A nanobody against a tailed-phage minor tail protein, one change at a time

The target is a minor tail protein from an unclassified member of the Caudoviricetes, the tailed bacteriophages; the sequence shown may be one domain of it. The binder is a nanobody of 118 residues, numbered sequentially along the chain, so its numbers do not follow an antibody scheme.

Target sequence: MTIAAQKATELLDALHLNHLLDTRAAVYASIEDLRDHARHEVEVMLPTLKAEIKRIGAALEDARSRGLNHGDVIYDELVRAIREVNHARAHNRQRIKELAEDQAINKAALAELNREISYFEAESLLDEVEKIITYH

Starting nanobody: QVQLVESGGGLVRPGGSLRLSCAASGSIFKYLPMGWYRQAPGKQRELVARIYNGGSAYYADSVKGRFTISRDNAKNAVYLQMNSLKPEDTAVYYCNASGSGKGGYEYWGQGTQVTVSS

Backbone model:
């Protein structure tokens, strides 16, 4: 193996490692973005929807205690409102599930990249030990 | 070099449809959230739609039900299907790839003009 061929191999190895590191950083950026979105759905949207159901449920209870029922405008509006919030809760739960599934894809990609990087770092260490043994 | 290149813009009548495409050069784009933003003259750039690499998609309220974002990670491309177009959809549409964190992972295309007019 010529000196020029050895230097070309070393350059290609360095470019490959740099590509792996850049790719891992992009995966980390995606993980963080998705985590921020999921946090909003869980910590903001979910409690908001729960509070709305509680308020509308209390208003329905009050309307029934006053003798209102189907056919009364106020009662029918409250029934429609609670139906809409229940639909929003189901949608919020579906979004959380979808974000979790996407995050699992990111984490699987991260695990594979970490294995590749670790293998590459172990090969570099063995190459350094080989050089030490060879030269002395 | 890493690039995003939009295509598919044009002039269309109200109620019409257009499909925007964004071709990404570089393998890191399949790992980043991608999306479409738009900017009308004199207005701030605003989000239109965004999609994660696993396919979860999110839309601005003004376009929900009319626009559909999709991505094809094998082709390194993102698409925006725009239906039931309105004059207020007139803008330059930009492809974007971005994520949170350090390192400046924020990439923009040059933009493609969409004009909705009689």
């Amino acid at each position: 193996m010529t000196i020029a061929a050895q230097k070309a191999t070393e350059l290609l190895d360095a470019l490959h490692l740099n590509h792996l590191l850049d790719t891992r950083a992009a995966v980390y950026a995606s993980i963080e973005d998705l985590r921020d979105h999921a946090r909003h759905e869980v910590e903001v949207m979910l409690p908001t929807l729960k509070a709305e159901i509680k308020r509308i449920g209390a208003a329905l209870e009050d309307a029934r205690s006053r003798g209102l029922n189907h056919g009364d405008v106020i009662y029918d509006e409250l029934v429609r409102a609670i139906r809409e919030v229940n639909h929003a809760r189901a949608h919020n739960r579906q979004r959380i599930k979808e974000l979790a599934e996407d995050q699992a894809i990111n984490k699987a990609a991260l695990a594979e990249l970490n294995r590749e990087i670790s293998y590459f770092e172990a090969e570099s260490l063995l190459d350094e030990v080989e050089k030490i043994i060879t030269y002395h | 070099q890493v690039q995003l290149v939009e295509s598919g813009g044009g002039l269309v009548r109200p109620g019409g449809s257009l499909r925007l495409s964004c071709a990404a050069s570089g393998s890191i784009f399949k790992y980043l959230p991608m999306g479409w933003y738009r900017q009308a003259p004199g207005k701030q750039r605003e989000l239109v739609a965004r999609i994660y690499n696993g396919g979860s998609a999110y839309y601005a309220d003004s376009v929900k039900g009319r626009f559909t974002i999709s991505r094809d990670n094998a082709k390194n491309a993102v698409y925006l299907q725009m239906n039931s177009l309105k004059p207020e959809d007139t803008a330059v549409y930009y492809c974007n790839a971005s994520g949170s964190g350090k390192g400046g992972y924020e990439y923009w295309g040059q933009g493609t003009q969409v004009t909705v007019s009689s």

The site lies on helical parts of the target, drawn from two stretches of the chain: roughly Leu15 to His37 and Arg95 to Leu113. It is rich in acid (Asp22, Glu32, Asp33, Asp36, Glu98, Asp102, Glu112), with greasy or small residues such as Leu20, Ala26, Leu34, Leu99 and Leu113 in between. In the starting model, the binder's CDR1 lays Tyr31, Leu32 and Pro33 against the first stretch, with Tyr31 also reaching Ala109. CDR2 supplies most of the polar contacts, many of them to target Asp102, while CDR3 adds Ser100 and Tyr105. Every structure and every outcome below is a model's computed opinion of the interface, not a laboratory measurement.

Each variant is compared with the baseline, the best design so far, which at first is the starting nanobody.

1. The first variant carries p.Lys102Arg, in CDR3. Computed binding goes up, and this variant becomes the baseline. Lys102 has no steady contact with the target, and Arg102 only grazes target Asp22 and Ala25. The larger differences are elsewhere, because the whole pose shifts: binder Tyr31 gains a hydrogen bond to target Glu112 and packs against Glu112 and Leu113, while Ser27 loses its hydrogen bond to His19, Tyr31 its packing on Val27 and Pro33 its packing on Ser30. Both side chains are positively charged, so the gain probably comes with the new pose rather than with new charge.

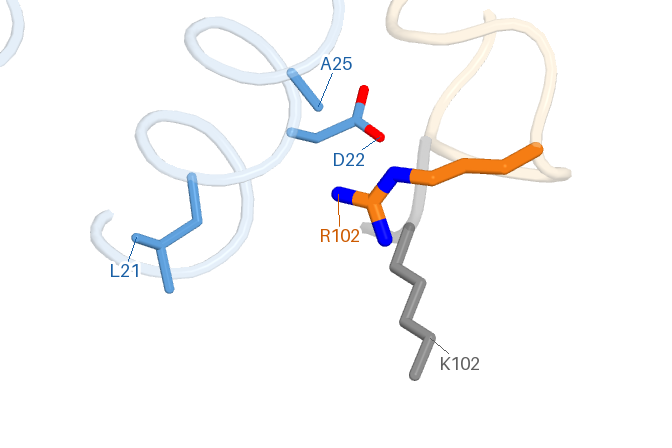
p.Lys102Arg, old side chain gray and new one orange, near target Leu21, Asp22 and Ala25 in blue, with the old binder laid onto the new pose. Dashes in these pictures mark polar contacts in a single prediction; the discussion ignores those that don't recur across predictions.

2. The next variant puts a ring where CDR2 has no side chain at all: p.Gly55His. It comes out far behind in the prediction, and the baseline stays. Gly55 gives a backbone hydrogen bond to target Asp102. His55 keeps that bond, packs on Glu98 and adds a hydrogen bond to Glu101, yet the pose shifts again. Tyr31 loses its packing on Glu112 and Leu113, and Leu32 its packing on Thr23, although Arg50 regains a salt bridge with Asp33. A likely reason is bulk: the added ring may push CDR2 away from its fit, at a cost its own contacts don't repay.

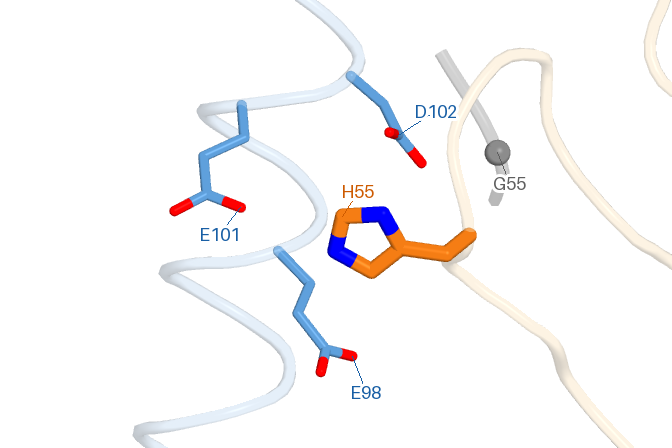
p.Gly55His beside target Glu98, Glu101 and Asp102.

3. Two changes arrive together here, p.Tyr58Phe + p.Tyr105Asp, one in CDR2 and one in CDR3. The predicted effect is neutral, so the baseline is kept. Tyr58 packs on target His37 and Arg95 and hydrogen-bonds to Arg95; Phe58 loses that bond but keeps the packing and adds Leu99. Tyr105 packs on Asn18, His19 and Asp22, with a backbone hydrogen bond to Asp22, whereas Asp105 sets a negative charge near the negative Asp22. Tyr107 also lets go of His19. Gains and losses may cancel, but the pair can't show what either change does alone.

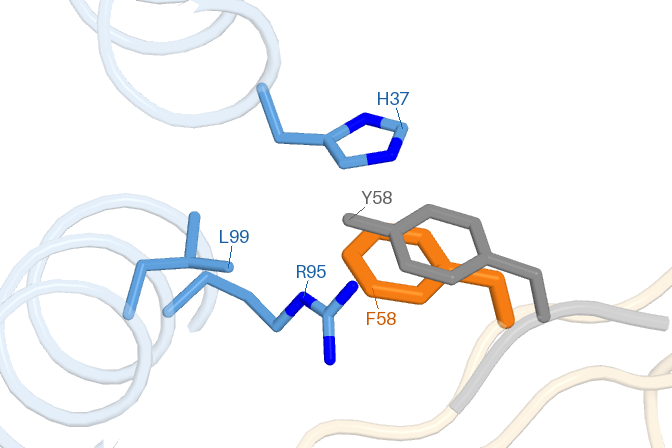
p.Tyr58Phe beside target His37, Arg95 and Leu99.

4. In CDR1, p.Ile28Leu swaps one greasy side chain for another of the same size but different branching. This variant comes out ahead in the prediction and is the new baseline. Ile28 only brushes target Thr23, while Leu28 packs on His19, Leu20 and Thr23. Tyr52 also gains packing and a hydrogen bond at His37, and Tyr58 packs on Leu99; in exchange, Tyr105 and Tyr107 lose contacts around His19 and Asp22. The simplest inference is that leucine's shape fills this greasy patch better.

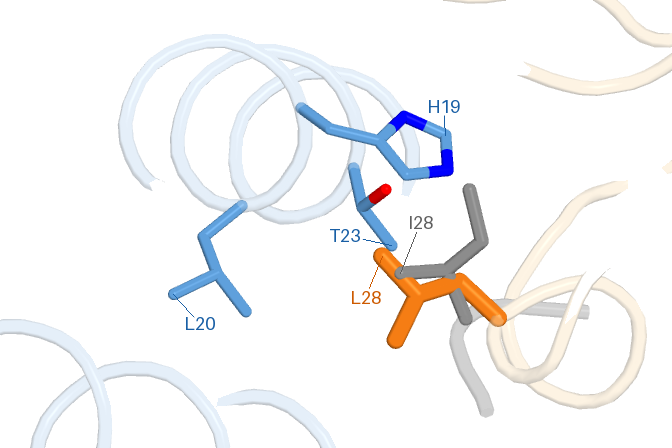
p.Ile28Leu beside target His19, Leu20 and Thr23.

5. A CDR3 glycine gains a long polar side chain in p.Gly101Gln. Computed binding stays about level, and the baseline does not move. Neither Gly101 nor Gln101 makes a steady contact with the target. The side chain probably sits clear of the interface, which would explain why its size and polarity matter little.

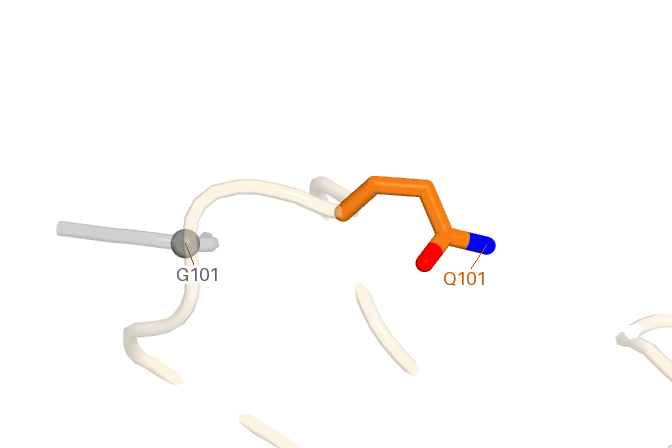
p.Gly101Gln, with the old binder laid onto the new pose and no target residue close enough to be drawn.

6. CDR2 changes at two places in p.Asn53Ala + p.Ala57Thr. Together they are expected to enhance affinity, and the variant becomes the baseline. Asn53 hydrogen-bonds to target Asn106; Ala53 gives that up and merely skims Asp102 and Asn106. Ala57 has no steady contact, while Thr57 makes a hydrogen bond to Arg95 through its backbone. Arg102 now packs on Glu32, though Tyr58 loses Leu99. Giving up a hydrogen bond evidently need not hurt here, but this pair alone doesn't say which change helps.

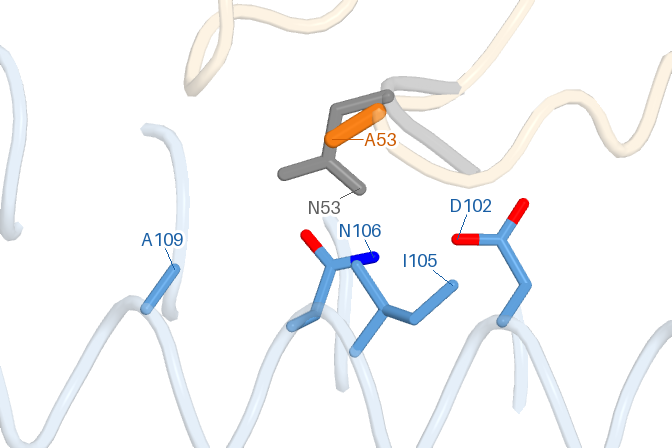
p.Asn53Ala beside target Asp102, Ile105, Asn106 and Ala109.

7. Two interface side chains are trimmed in p.Leu32Ala + p.Ser56Gly. The prediction drops sharply, and the baseline stands. Leu32, in CDR1, packs on target Thr23. Ser56, in CDR2, is busier: its side chain hydrogen-bonds to Asp102 and to the backbone of Glu98, its own backbone also bonds to Asp102, and it packs there. The model can't place the variant reliably, so no new contacts can be read. Losing greasy surface and a hydroxyl group at once plausibly weakens the hold, but the blame can't be divided.

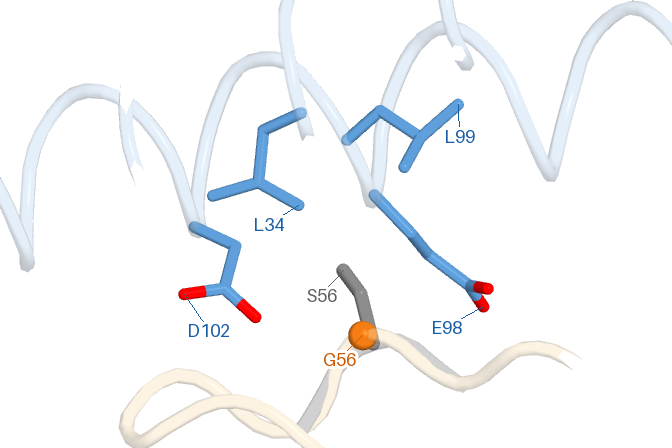
p.Ser56Gly near target Leu34, Glu98, Leu99 and Asp102, with the variant laid onto the earlier design's pose.

8. The variant p.Leu28Ile restores the starting residue at position 28, now alongside Ala53 and Thr57. It falls far behind the baseline, which is retained. Leu28 packs on target His19, Leu20 and Thr23; with Ile28 the model no longer settles on a trustworthy arrangement. Since size and greasiness are unchanged, the difference in branching is the likely cause, in line with the earlier swap in the other direction.

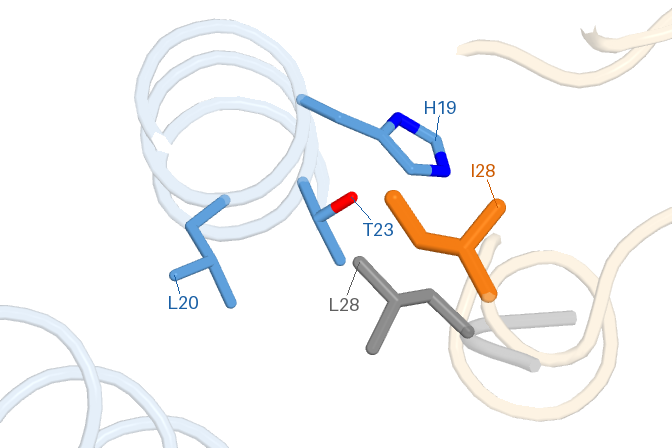
p.Leu28Ile near target His19, Leu20 and Thr23, with the variant laid onto the earlier design's pose.

9. Next come two CDR2 changes, p.Arg50Tyr + p.Tyr52His. Computed binding goes down, and the baseline remains. In this baseline Arg50 only grazes target Asp33, and Tyr50 does the same. Tyr52 does more: it packs on Ser30, Asp33, Leu34 and His37 and hydrogen-bonds to Asp33 and His37. His52 still packs on the first three and bonds to Ser30 and Asp33, but loses His37. Arg102 also loses its salt bridge with Asp33. The smaller ring at 52 may be part of the cost, though the two changes are not separated.

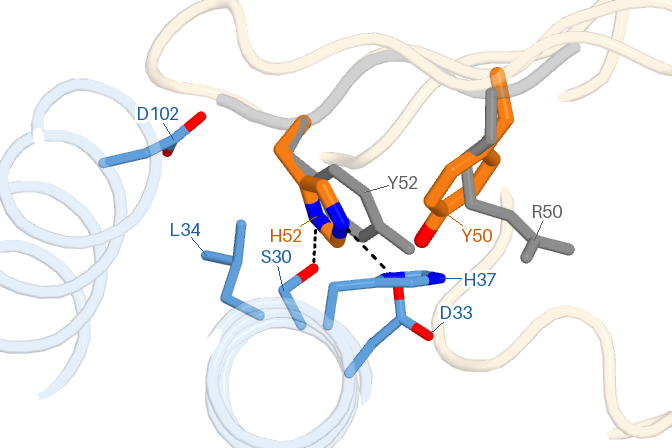
p.Arg50Tyr + p.Tyr52His near target Ser30, Asp33, Leu34, His37 and Asp102.

10. One large aromatic residue replaces another in CDR1 with p.Tyr31Trp. This is expected to reduce affinity, so the baseline holds. Tyr31 packs on target Thr23, Ala109 and Leu113, and so does Trp31. Tyr107 even gains a hydrogen bond to Asp22, while Arg102 loses its packing on Ala29. These contacts hardly account for the result; tryptophan's extra bulk may fit less well, but that is only a guess.

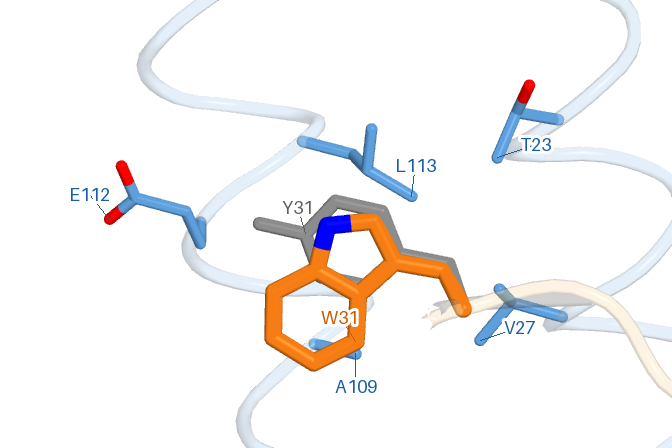
p.Tyr31Trp beside target Thr23, Val27, Ala109, Glu112 and Leu113.

11. The pair p.Leu28Ala + p.Tyr52Ile reaches into both CDR1 and CDR2. The predicted effect is strongly negative, and the baseline is unchanged. Leu28 covers target His19, Leu20 and Thr23, and Tyr52 combines packing around Ser30, Asp33, Leu34 and His37 with hydrogen bonds to Asp33 and His37. The variant has no dependable modelled pose. Alanine is much smaller than leucine, and isoleucine can't replace tyrosine's hydrogen bonds, so either loss could contribute.

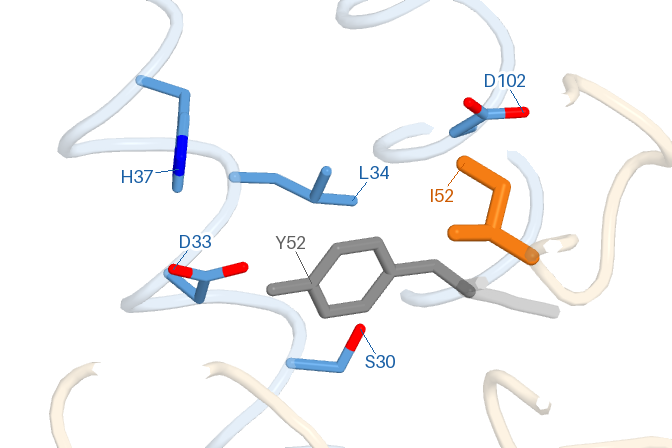
p.Tyr52Ile near target Ser30, Asp33, Leu34, His37 and Asp102.

12. CDR2 is altered twice in p.Tyr52Val + p.Gly54Ser. The variant comes out far behind, leaving the baseline in place. Tyr52 holds the packing and hydrogen bonds just described, and Gly54 offers a backbone hydrogen bond to target Asp102. Again the model gives no reliable placement. Valine lacks both the aromatic ring and the hydroxyl group of tyrosine, a probable handicap, but serine's share is unknown.

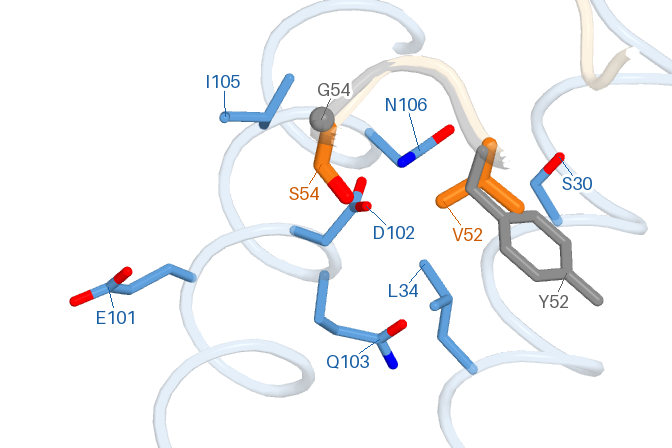
p.Tyr52Val + p.Gly54Ser near target Ser30, Leu34, Glu101, Asp102, Gln103, Ile105 and Asn106, with the variant laid onto the earlier design's pose.

13. At position 53 in CDR2, p.Ala53Pro is tested alone. Computed binding goes down by a large margin, and the baseline carries on. Ala53 lightly touches target Asp102 and Asn106, and Pro53 does just the same. The only listed loss is Pro33's packing on Ala26, in CDR1. That is too little to explain so large a drop; proline's greater size may disturb a tight spot.

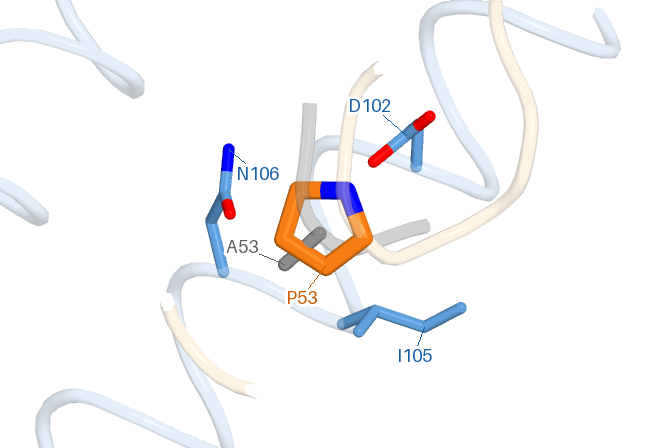
p.Ala53Pro beside target Asp102, Ile105 and Asn106.

14. Proline also appears in CDR1, as p.Leu28Pro. The variant ranks behind the baseline, which stays. Leu28 packs on target His19, Leu20 and Thr23, but Pro28 keeps only Thr23. The smaller side chain probably leaves part of the greasy patch uncovered.

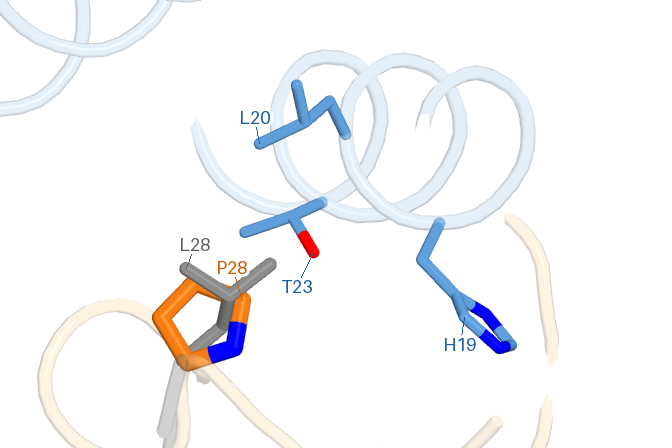
p.Leu28Pro beside target His19, Leu20 and Thr23.

15. Here p.Leu28Ile + p.Arg102Gly joins a CDR1 change to a CDR3 one. The prediction is far worse, and the baseline is not replaced. Leu28 has its usual three neighbours. Arg102 now packs on target Ala29 and Glu32 and forms salt bridges with Glu32, Asp33 and Asp36, all of which glycine must give up. The variant has no trustworthy pose. Because p.Leu28Ile alone already fares far worse, the extra cost of losing the positive charge can't be judged.

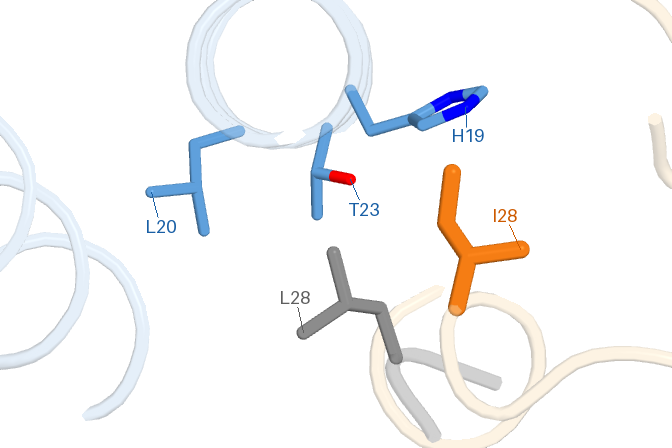
p.Leu28Ile, from the variant that also carries p.Arg102Gly, near target His19, Leu20 and Thr23.

16. The variant p.Thr57Ala restores the starting residue at position 57 while keeping Ala53. It lands level with the baseline, which is kept. Thr57 hydrogen-bonds to target Arg95 through its backbone, and Ala57 does too, so the side chain seems to matter little. Tyr58 also gains packing and a hydrogen bond at Arg95. This sheds light on the earlier pair: with Ala57 back, the predicted advantage survives, which suggests that p.Asn53Ala supplies most of it.

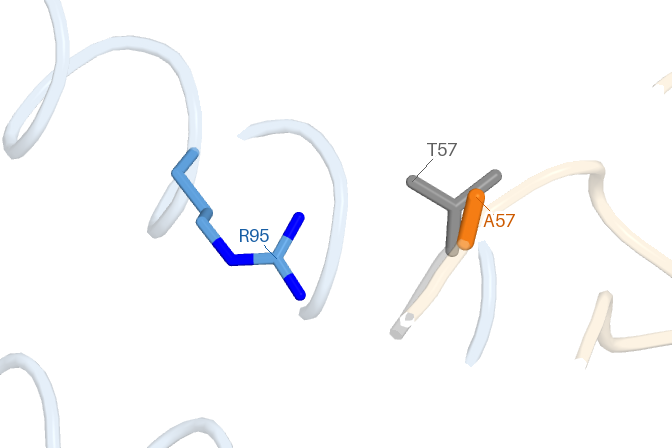
p.Thr57Ala beside target Arg95.

17. Position 53 takes a small polar residue in p.Ala53Ser. The predicted effect is sharply negative, and the baseline stays. Ala53 only skims target Asp102 and Asn106, while Ser53 hydrogen-bonds to Asn106. Meanwhile Pro33 loses Ala26, Tyr52 its hydrogen bond to Asp33 and Arg102 its packing on Ala29. The polar group may cost more than its one bond returns, as the loss of Asn53 also hints.

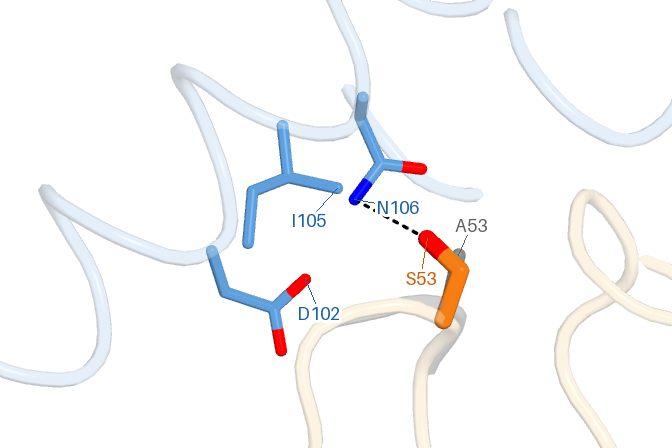
p.Ala53Ser beside target Asp102, Ile105 and Asn106.

18. In CDR3, p.Tyr105Arg brings a positive charge close to target Asp22. Computed binding is essentially unchanged, so the baseline is not updated. Tyr105 only brushes Asp22, while Arg105 packs on it. Opposite charges should suit each other, but this contact probably lies at the edge of the interface and adds little.

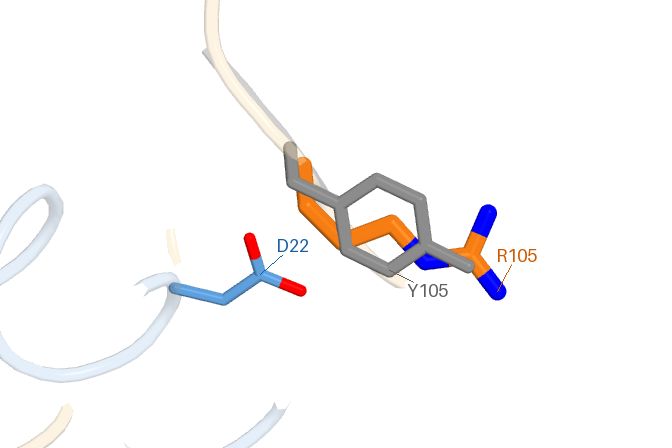
p.Tyr105Arg beside target Asp22.

The best design overall is therefore the baseline set by p.Asn53Ala + p.Ala57Thr, which also carries p.Lys102Arg and p.Ile28Leu. It is predicted to be far better than the starting nanobody, with a confidently modelled interface.

Final nanobody: QVQLVESGGGLVRPGGSLRLSCAASGSLFKYLPMGWYRQAPGKQRELVARIYAGGSTYYADSVKGRFTISRDNAKNAVYLQMNSLKPEDTAVYYCNASGSGRGGYEYWGQGTQVTVSS

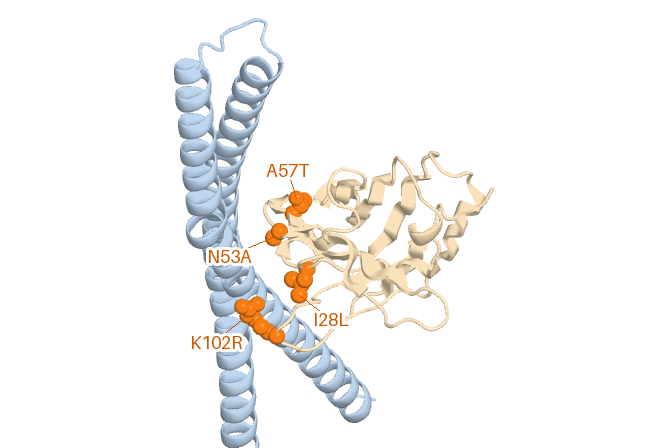
The whole final complex, target pale blue and binder pale orange, with the side chains that differ from the start shown as orange spheres.

What this target wants from a binder, as far as the predictions go, is a well-shaped greasy contact from CDR1, a closely fitted CDR2 and a positive charge from CDR3. Position 28 gives the clearest lesson. The predictions favor leucine, which covers target His19, Leu20 and Thr23; isoleucine and proline do worse alone, and alanine does worse in a pair. Tyr31 is preferred over tryptophan, though the contacts don't say why.

In CDR2, position 53 favors alanine. Serine and proline are both far worse there, and asparagine appears weaker too, so a hydrogen bond to Asn106 is not worth pursuing for its own sake. Position 55 should stay glycine rather than take histidine's bulk. Tyr52, with its ring and hydroxyl group facing Ser30, Asp33, Leu34 and His37, looks worth keeping: histidine, isoleucine and valine all accompany poorer predictions, but always with a second change. Leu32, Ser56 and Gly54 make sensible contacts as well, yet they too were changed only in pairs, so their individual importance is unproven.

In CDR3, arginine at 102 suits the acidic group Glu32, Asp33 and Asp36 in the final model, and replaced lysine to advantage, although that first gain came with a shift in pose. Positions 57, 101 and 105 look tolerant of the changes tried, which makes them better places to adjust other properties than to seek affinity. Above all, the predictions advise against adding bulk or polar groups to the tight parts of CDR2 just to collect another contact: p.Gly55His and p.Ala53Ser each gain a hydrogen bond and still fall far behind.